# Nanobody side chains against a DsrE family protein

The target is a DsrE family protein from Sporomusaceae.

Target sequence: MLKAVLHVDEPIKWQLTLANTENLIADVGLENVTLEIIANAAAVKIFGSTESEVASVIEKMKELSNHNVKIIACRNALRANAINEDTLPSYITVVPAGITRIIKKQSEGYSYVKP

Starting nanobody, numbered sequentially like the target: QVQLQESGGGLVQAGGSLRLSCAASGRTSSLYSMGWFRQAPGKEREFVAAVFLSLGFTYYADSVKGRFTISRDNAKNTVFLQMNSLKPEDTAVYYCAGLQKLRAIYFEESYDYWGKGTQVTVSS

Every structure and change in binding described here is predicted, not measured.

## CDR3 and the neighboring loops

What does Leu55Ile + Leu102His + Tyr106Ser do to the starting nanobody? It is predicted to weaken binding greatly, and the variant has no reliable placement. Originally, Leu55 in CDR2 touches target Leu18, Ser56 and Lys60, while in CDR3 Leu102 meets target Ile25, Leu30 and His67, and Tyr106 covers target Ala26 and Asp27. Any of the substitutions could be responsible.

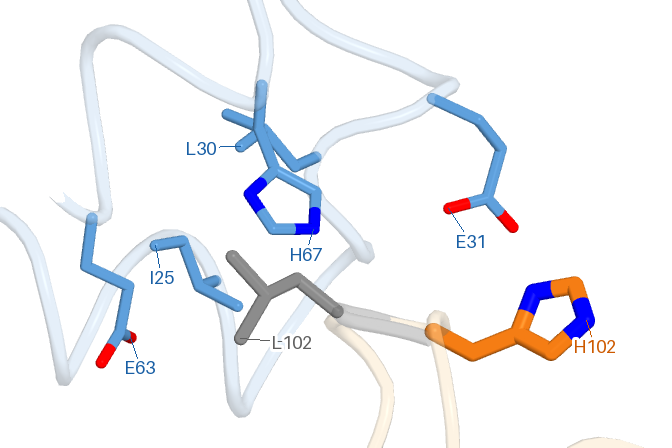
Leu102His near target Ile25, Leu30 and His67, overlaid on the earlier pose, with the old side chain gray, the new one orange and target residues blue. Each close-up shows one of several predicted models, with close polar atoms joined by dashes; only those that persist from model to model count as bonds in the text.

What about Leu102Asp alone? This is a far poorer predicted binder, with no dependable pose. Leucine fills a largely hydrophobic site while its backbone hydrogen-bonds to that of target Leu30. Aspartate would probably lose that packing and bury a charge that prefers water.

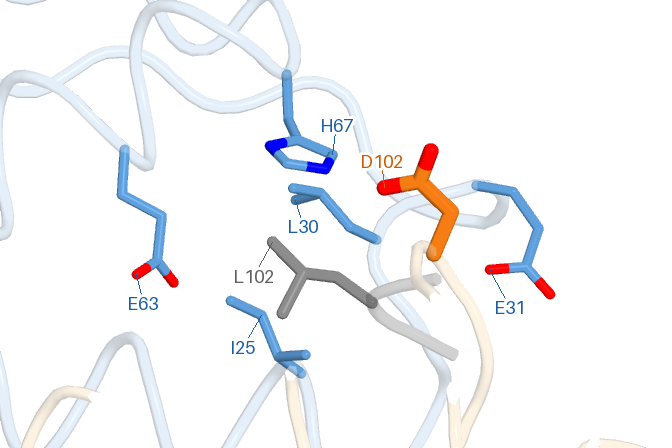
Leu102Asp overlaid on the earlier pose, beside target Ile25, Leu30 and His67.

How does Tyr32Asn + Phe57Arg + Ala104Ile fare? It is computed to be very unfavorable, and its position is uncertain. The starting design has CDR1's Tyr32 against target Glu63 and His67, CDR2's Phe57 against target Leu18, Ala19 and Glu22, and CDR3's Ala104 against target Val28. With all these sites altered, the cause cannot be located.

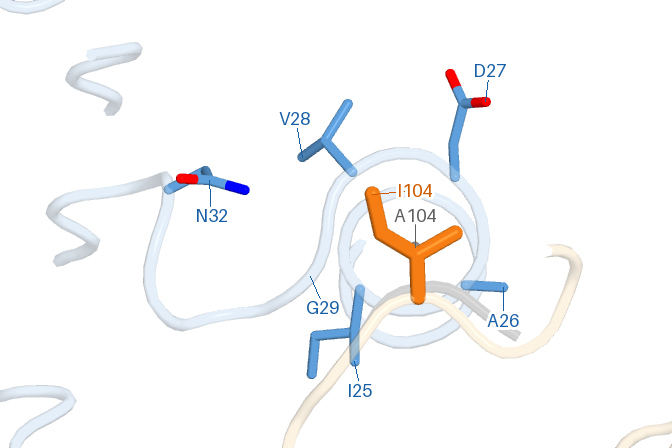
Ala104Ile overlaid on the earlier pose, near target Val28 and Gly29.

Do the conservative substitutions Phe52Tyr + Leu102Ile make a difference? They are expected to hurt badly, leaving no trustworthy complex. Phe52 in CDR2 rests on target Glu22, Ile25 and Ala26. Tyrosine adds a hydroxyl there, while isoleucine moves the branch at 102 next to the backbone; either might spoil a close fit.

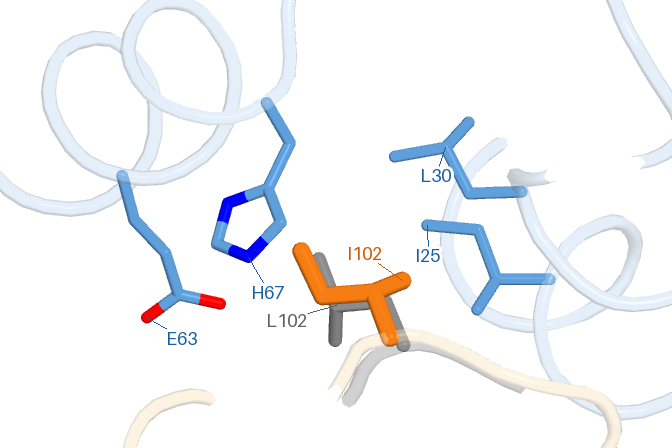
Leu102Ile overlaid on the earlier pose, with target Ile25, Leu30 and His67.

And Leu102Thr + Ile105Leu? The pair is predicted to impair binding severely, with no settled pose. Ile105 in CDR3 lies against target Ala26, and their backbones hydrogen-bond. Leucine could in principle preserve this, so the shorter, more polar threonine at 102 is a plausible, unproven cause.

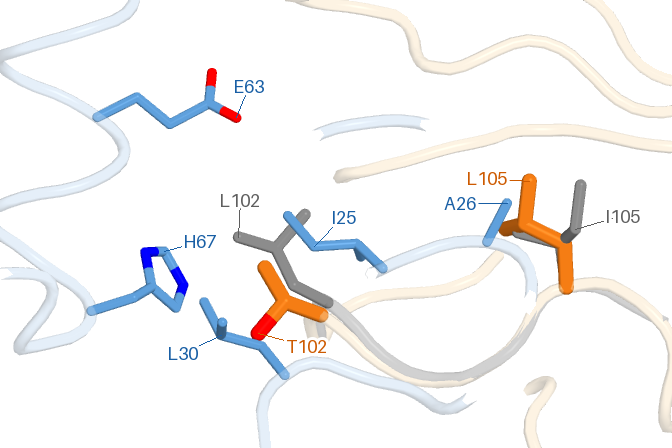
Leu102Thr + Ile105Leu overlaid on the earlier pose, near target Ile25, Ala26 and Leu30.

What follows from Ser54Asn + Leu102Val? The variant is a much poorer predicted binder and cannot be placed reliably. Ser54 in CDR2 only grazes target Lys60 and Glu63. Valine keeps position 102 hydrophobic but may be too short to span target Ile25, Leu30 and His67, though asparagine could also contribute.

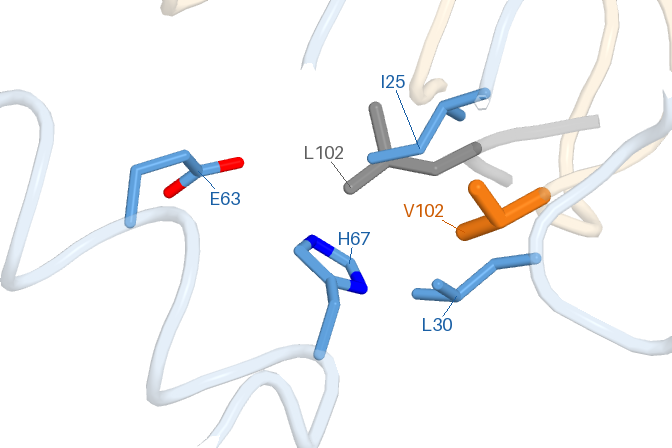
Leu102Val beside target Ile25, Leu30 and His67.

How about Ala104Ser + Ile105Val? This is predicted to weaken binding, less drastically, though the pose is again doubtful. Serine brings a hydroxyl to alanine's nonpolar contact with target Val28, and valine trims the side chain over target Ala26. Their effects are not separated, and the starting design remains the current lead.

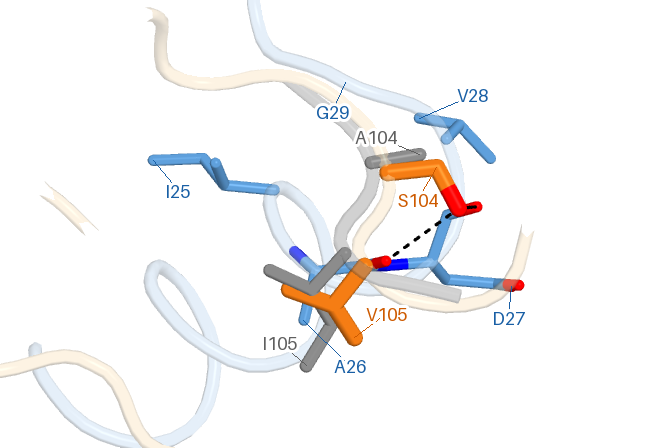
Ala104Ser + Ile105Val along target Ile25 to Gly29.

## CDR2 and CDR3 along the target's Glu22 helix

What happens when Phe57Gly removes a side chain altogether? It is predicted to improve binding greatly, and this variant becomes the current lead. The ring's packing on target Leu18, Ala19 and Glu22 gives way to a hydrogen bond from the glycine backbone to Glu22.

The nanobody's other contacts shift too. Leu55 leaves target Leu18 and gains Glu22 and Glu63, Ser54 settles against target Glu63, and Tyr32 loses both its Glu63 contact and its hydrogen bond to target His67. Glycine's small size or flexibility probably lets CDR2 seat itself better.

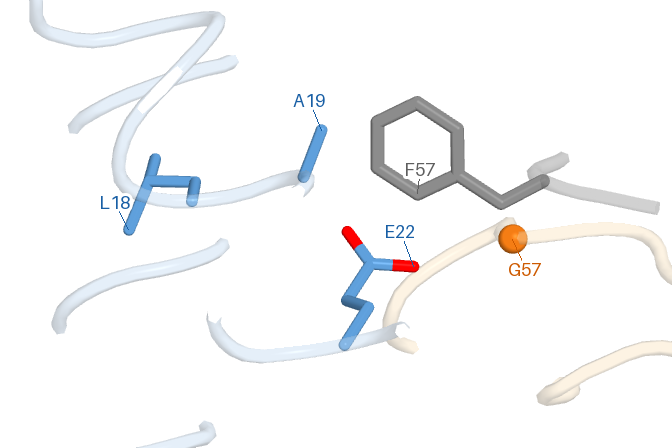
Phe57Gly with target Leu18, Ala19 and Glu22.

On this new background, what does Leu102Val + Ala104Trp do? It is expected to hurt greatly, and no convincing pose emerges. Valine shortens the residue that meets target Leu30 and His67, while tryptophan puts a bulky ring where a methyl group meets target Val28. Underfilling and crowding are both possible.

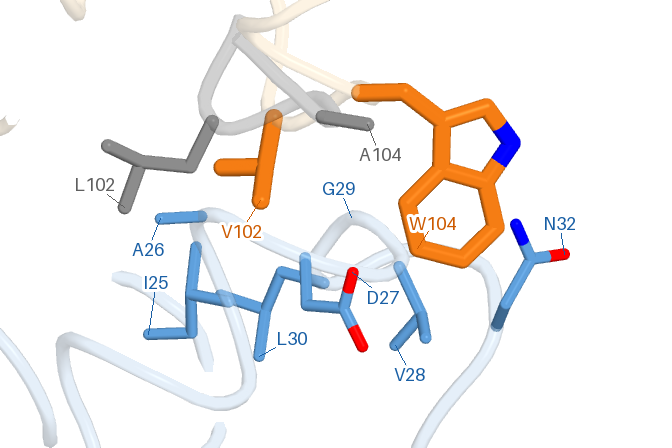
Leu102Val + Ala104Trp overlaid on the earlier pose, near target Val28 and Leu30.

What comes of Phe52Tyr + Gly56Arg? The combination is computed to be strongly unfavorable. Tyr52 gains a hydrogen bond to the backbone of target Ala26 but loses Ile25, and Arg56, like the glycine, only brushes target Glu22. The nanobody's Tyr59 gains packing and a hydrogen bond with Glu22 but loses its bond to the target's Asn23 backbone, while Leu55 leaves target Lys60. The new hydrogen bonds apparently do not repay the disturbance.

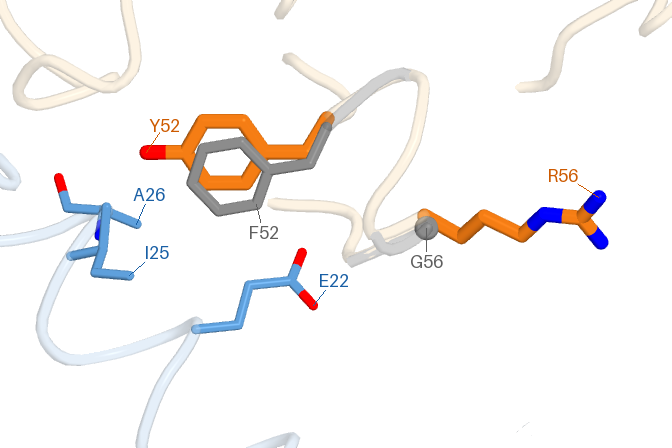
Phe52Tyr + Gly56Arg beside target Glu22, Ile25 and Ala26.

Where does Tyr32Phe + Gly57Thr leave the design? It is a far poorer predicted binder. Phe32 still touches target His67, and Thr57 both packs against and hydrogen-bonds to target Glu22, but the nanobody's Phe52 loses target Ile25. A side chain at 57 may displace CDR2, although this pair does not isolate that effect.

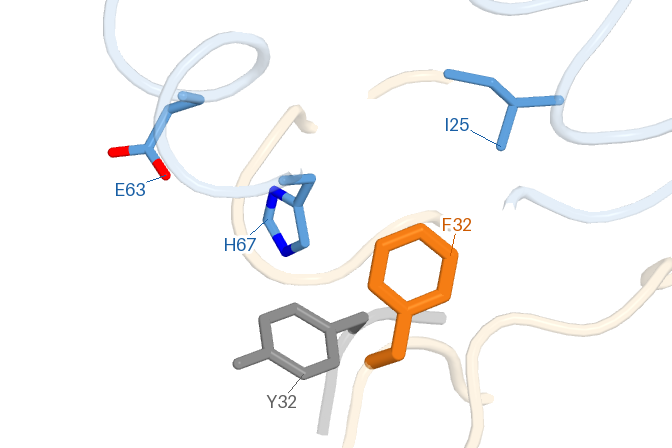
Tyr32Phe near target Ile25, Glu63 and His67.

What does Gly57Leu do by itself? It is predicted to impair binding sharply, and the pose becomes unreliable. Glycine now outperforms both phenylalanine and leucine in direct comparisons, suggesting that the backbone's approach to target Glu22 matters more than hydrophobic bulk.

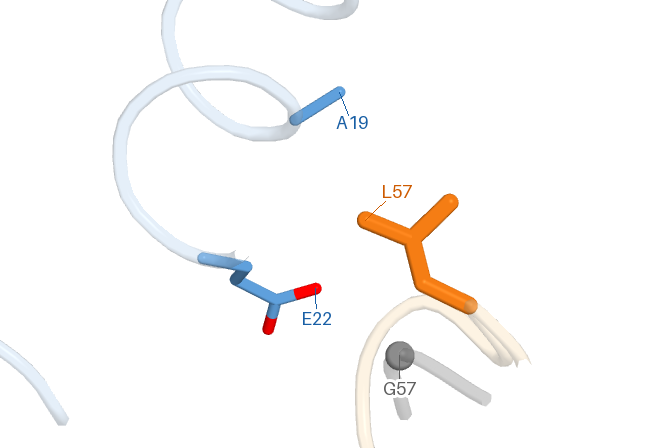
Gly57Leu next to target Ala19 and Glu22.

How does Leu55Phe + Ala104Arg + Ile105Glu compare with the current lead? It is expected to hurt severely, with no credible placement. Leu55 nestles among target Glu22, Lys60, Glu63 and Leu64, where a ring may not fit. The other substitutions bring charges to nonpolar contacts with target Val28 and Ala26, so several explanations compete.

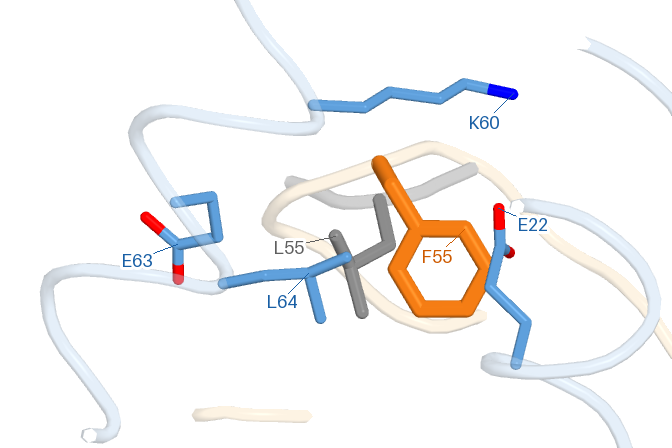
Leu55Phe overlaid on the earlier pose, among target Glu22, Lys60, Glu63 and Leu64.

And Ala104His alone? It is predicted to weaken binding greatly. Histidine touches target Val28 just as alanine does, so the contacts do not explain the loss. A preference for something small and nonpolar would fit every substitution tried here.

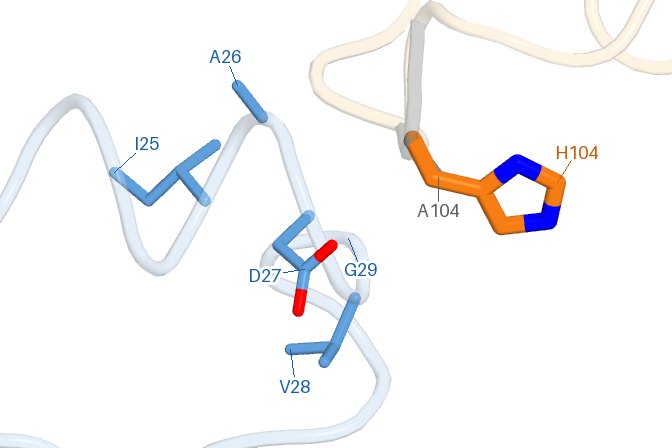
Ala104His beside target Asp27, Val28 and Gly29.

## CDR1 and the CDR3 contacts around the target's Ala26

What is the effect of Tyr32Leu + Lys101Ser + Tyr106Phe? This is a better predicted binder, and all three substitutions pass into the current lead. Leu32 keeps the contact with target His67, Phe106 stays on target Ala26 and Asp27, and CDR3's position 101 has no lasting target contact before or after. The tyrosine hydroxyls appear dispensable, but the unchanged contacts do not reveal the source of the gain.

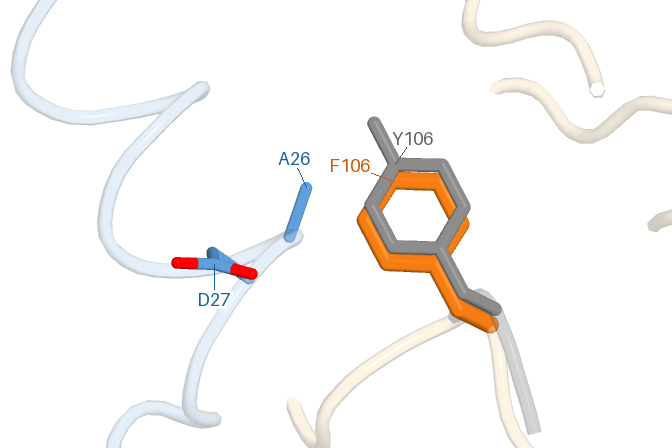
Tyr106Phe against target Ala26 and Asp27.

What about Phe52Tyr + Phe106Leu? It is computed to be very unfavorable, and the placement is uncertain. Both original rings lie against target Ala26; one gains a hydroxyl and the other gives way to a smaller, nonplanar side chain. Every variant containing Tyr52 has fared badly, though always with another substitution present.

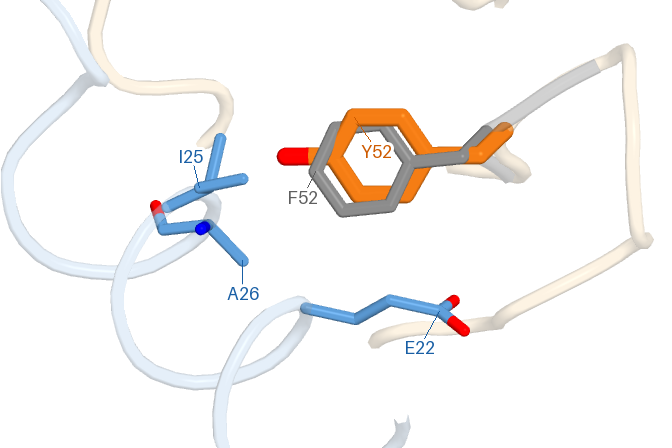
Phe52Tyr overlaid on the earlier pose, with target Glu22, Ile25 and Ala26.

What does Leu32Thr + Ile105Val bring? It is predicted to strengthen binding, and both substitutions are kept. Thr32 only skims target Glu63 and His67, Val105 retains the packing and backbone hydrogen bond with target Ala26, and the nanobody's Leu102 regains target Ile25. That recovered contact may help, but neither substitution can claim it alone. Valine's success in this company makes Ser104 the likelier culprit in their earlier pairing, although the background differs.

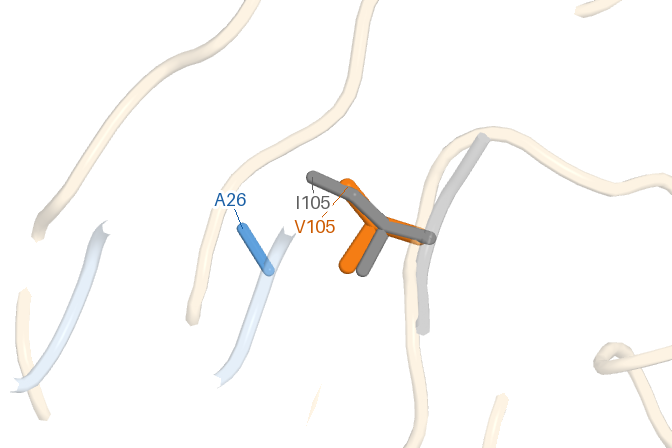
Ile105Val against target Ala26.

## The whole interface

The best design carries Tyr32Thr + Phe57Gly + Lys101Ser + Ile105Val + Tyr106Phe. It is a far better predicted binder than the start, and its interface is modelled with confidence.

Final sequence: QVQLQESGGGLVQAGGSLRLSCAASGRTSSLTSMGWFRQAPGKEREFVAAVFLSLGGTYYADSVKGRFTISRDNAKNTVFLQMNSLKPEDTAVYYCAGLQSLRAVFFEESYDYWGKGTQVTVSS

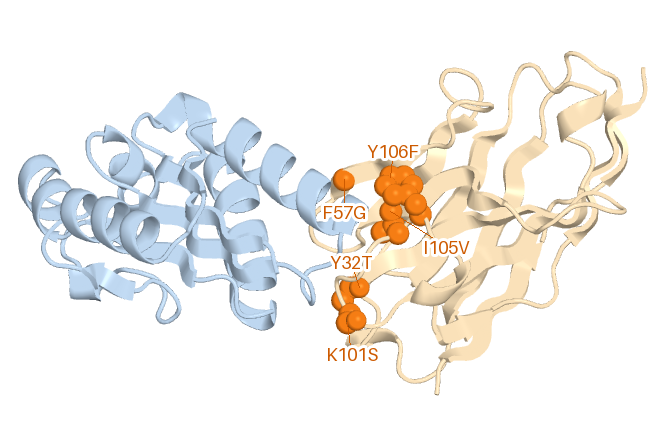
The final complex, with the target pale blue, the nanobody pale orange and side chains that differ from the start as orange spheres.

The predictions favor a close fit by CDR2 and CDR3 over target residues Glu22 to Glu31 and Lys60 to His67. In CDR2, the clearest preference is glycine at 57, with its backbone bonded to target Glu22. Around it, the best design keeps Phe52 on target Glu22, Ile25 and Ala26, and Leu55 between the target's helices. Tyr59, never varied, hydrogen-bonds to target Asn23 and the Glu22 backbone.

In CDR3, the predictions favor leucine at 102 against target Ile25, Leu30 and His67, alanine at 104 against target Val28, valine or isoleucine at 105, and an aromatic ring at 106 over target Ala26 and Asp27. The backbones of 102 and 105 anchor the loop to target Leu30 and Ala26. CDR1's position 32 needs no large side chain.

They most directly disfavor bulk at 57, aspartate at 102 and histidine at 104. Other replacements at 102 and 104, and tyrosine at 52, also look risky, on the weaker evidence of combined substitutions.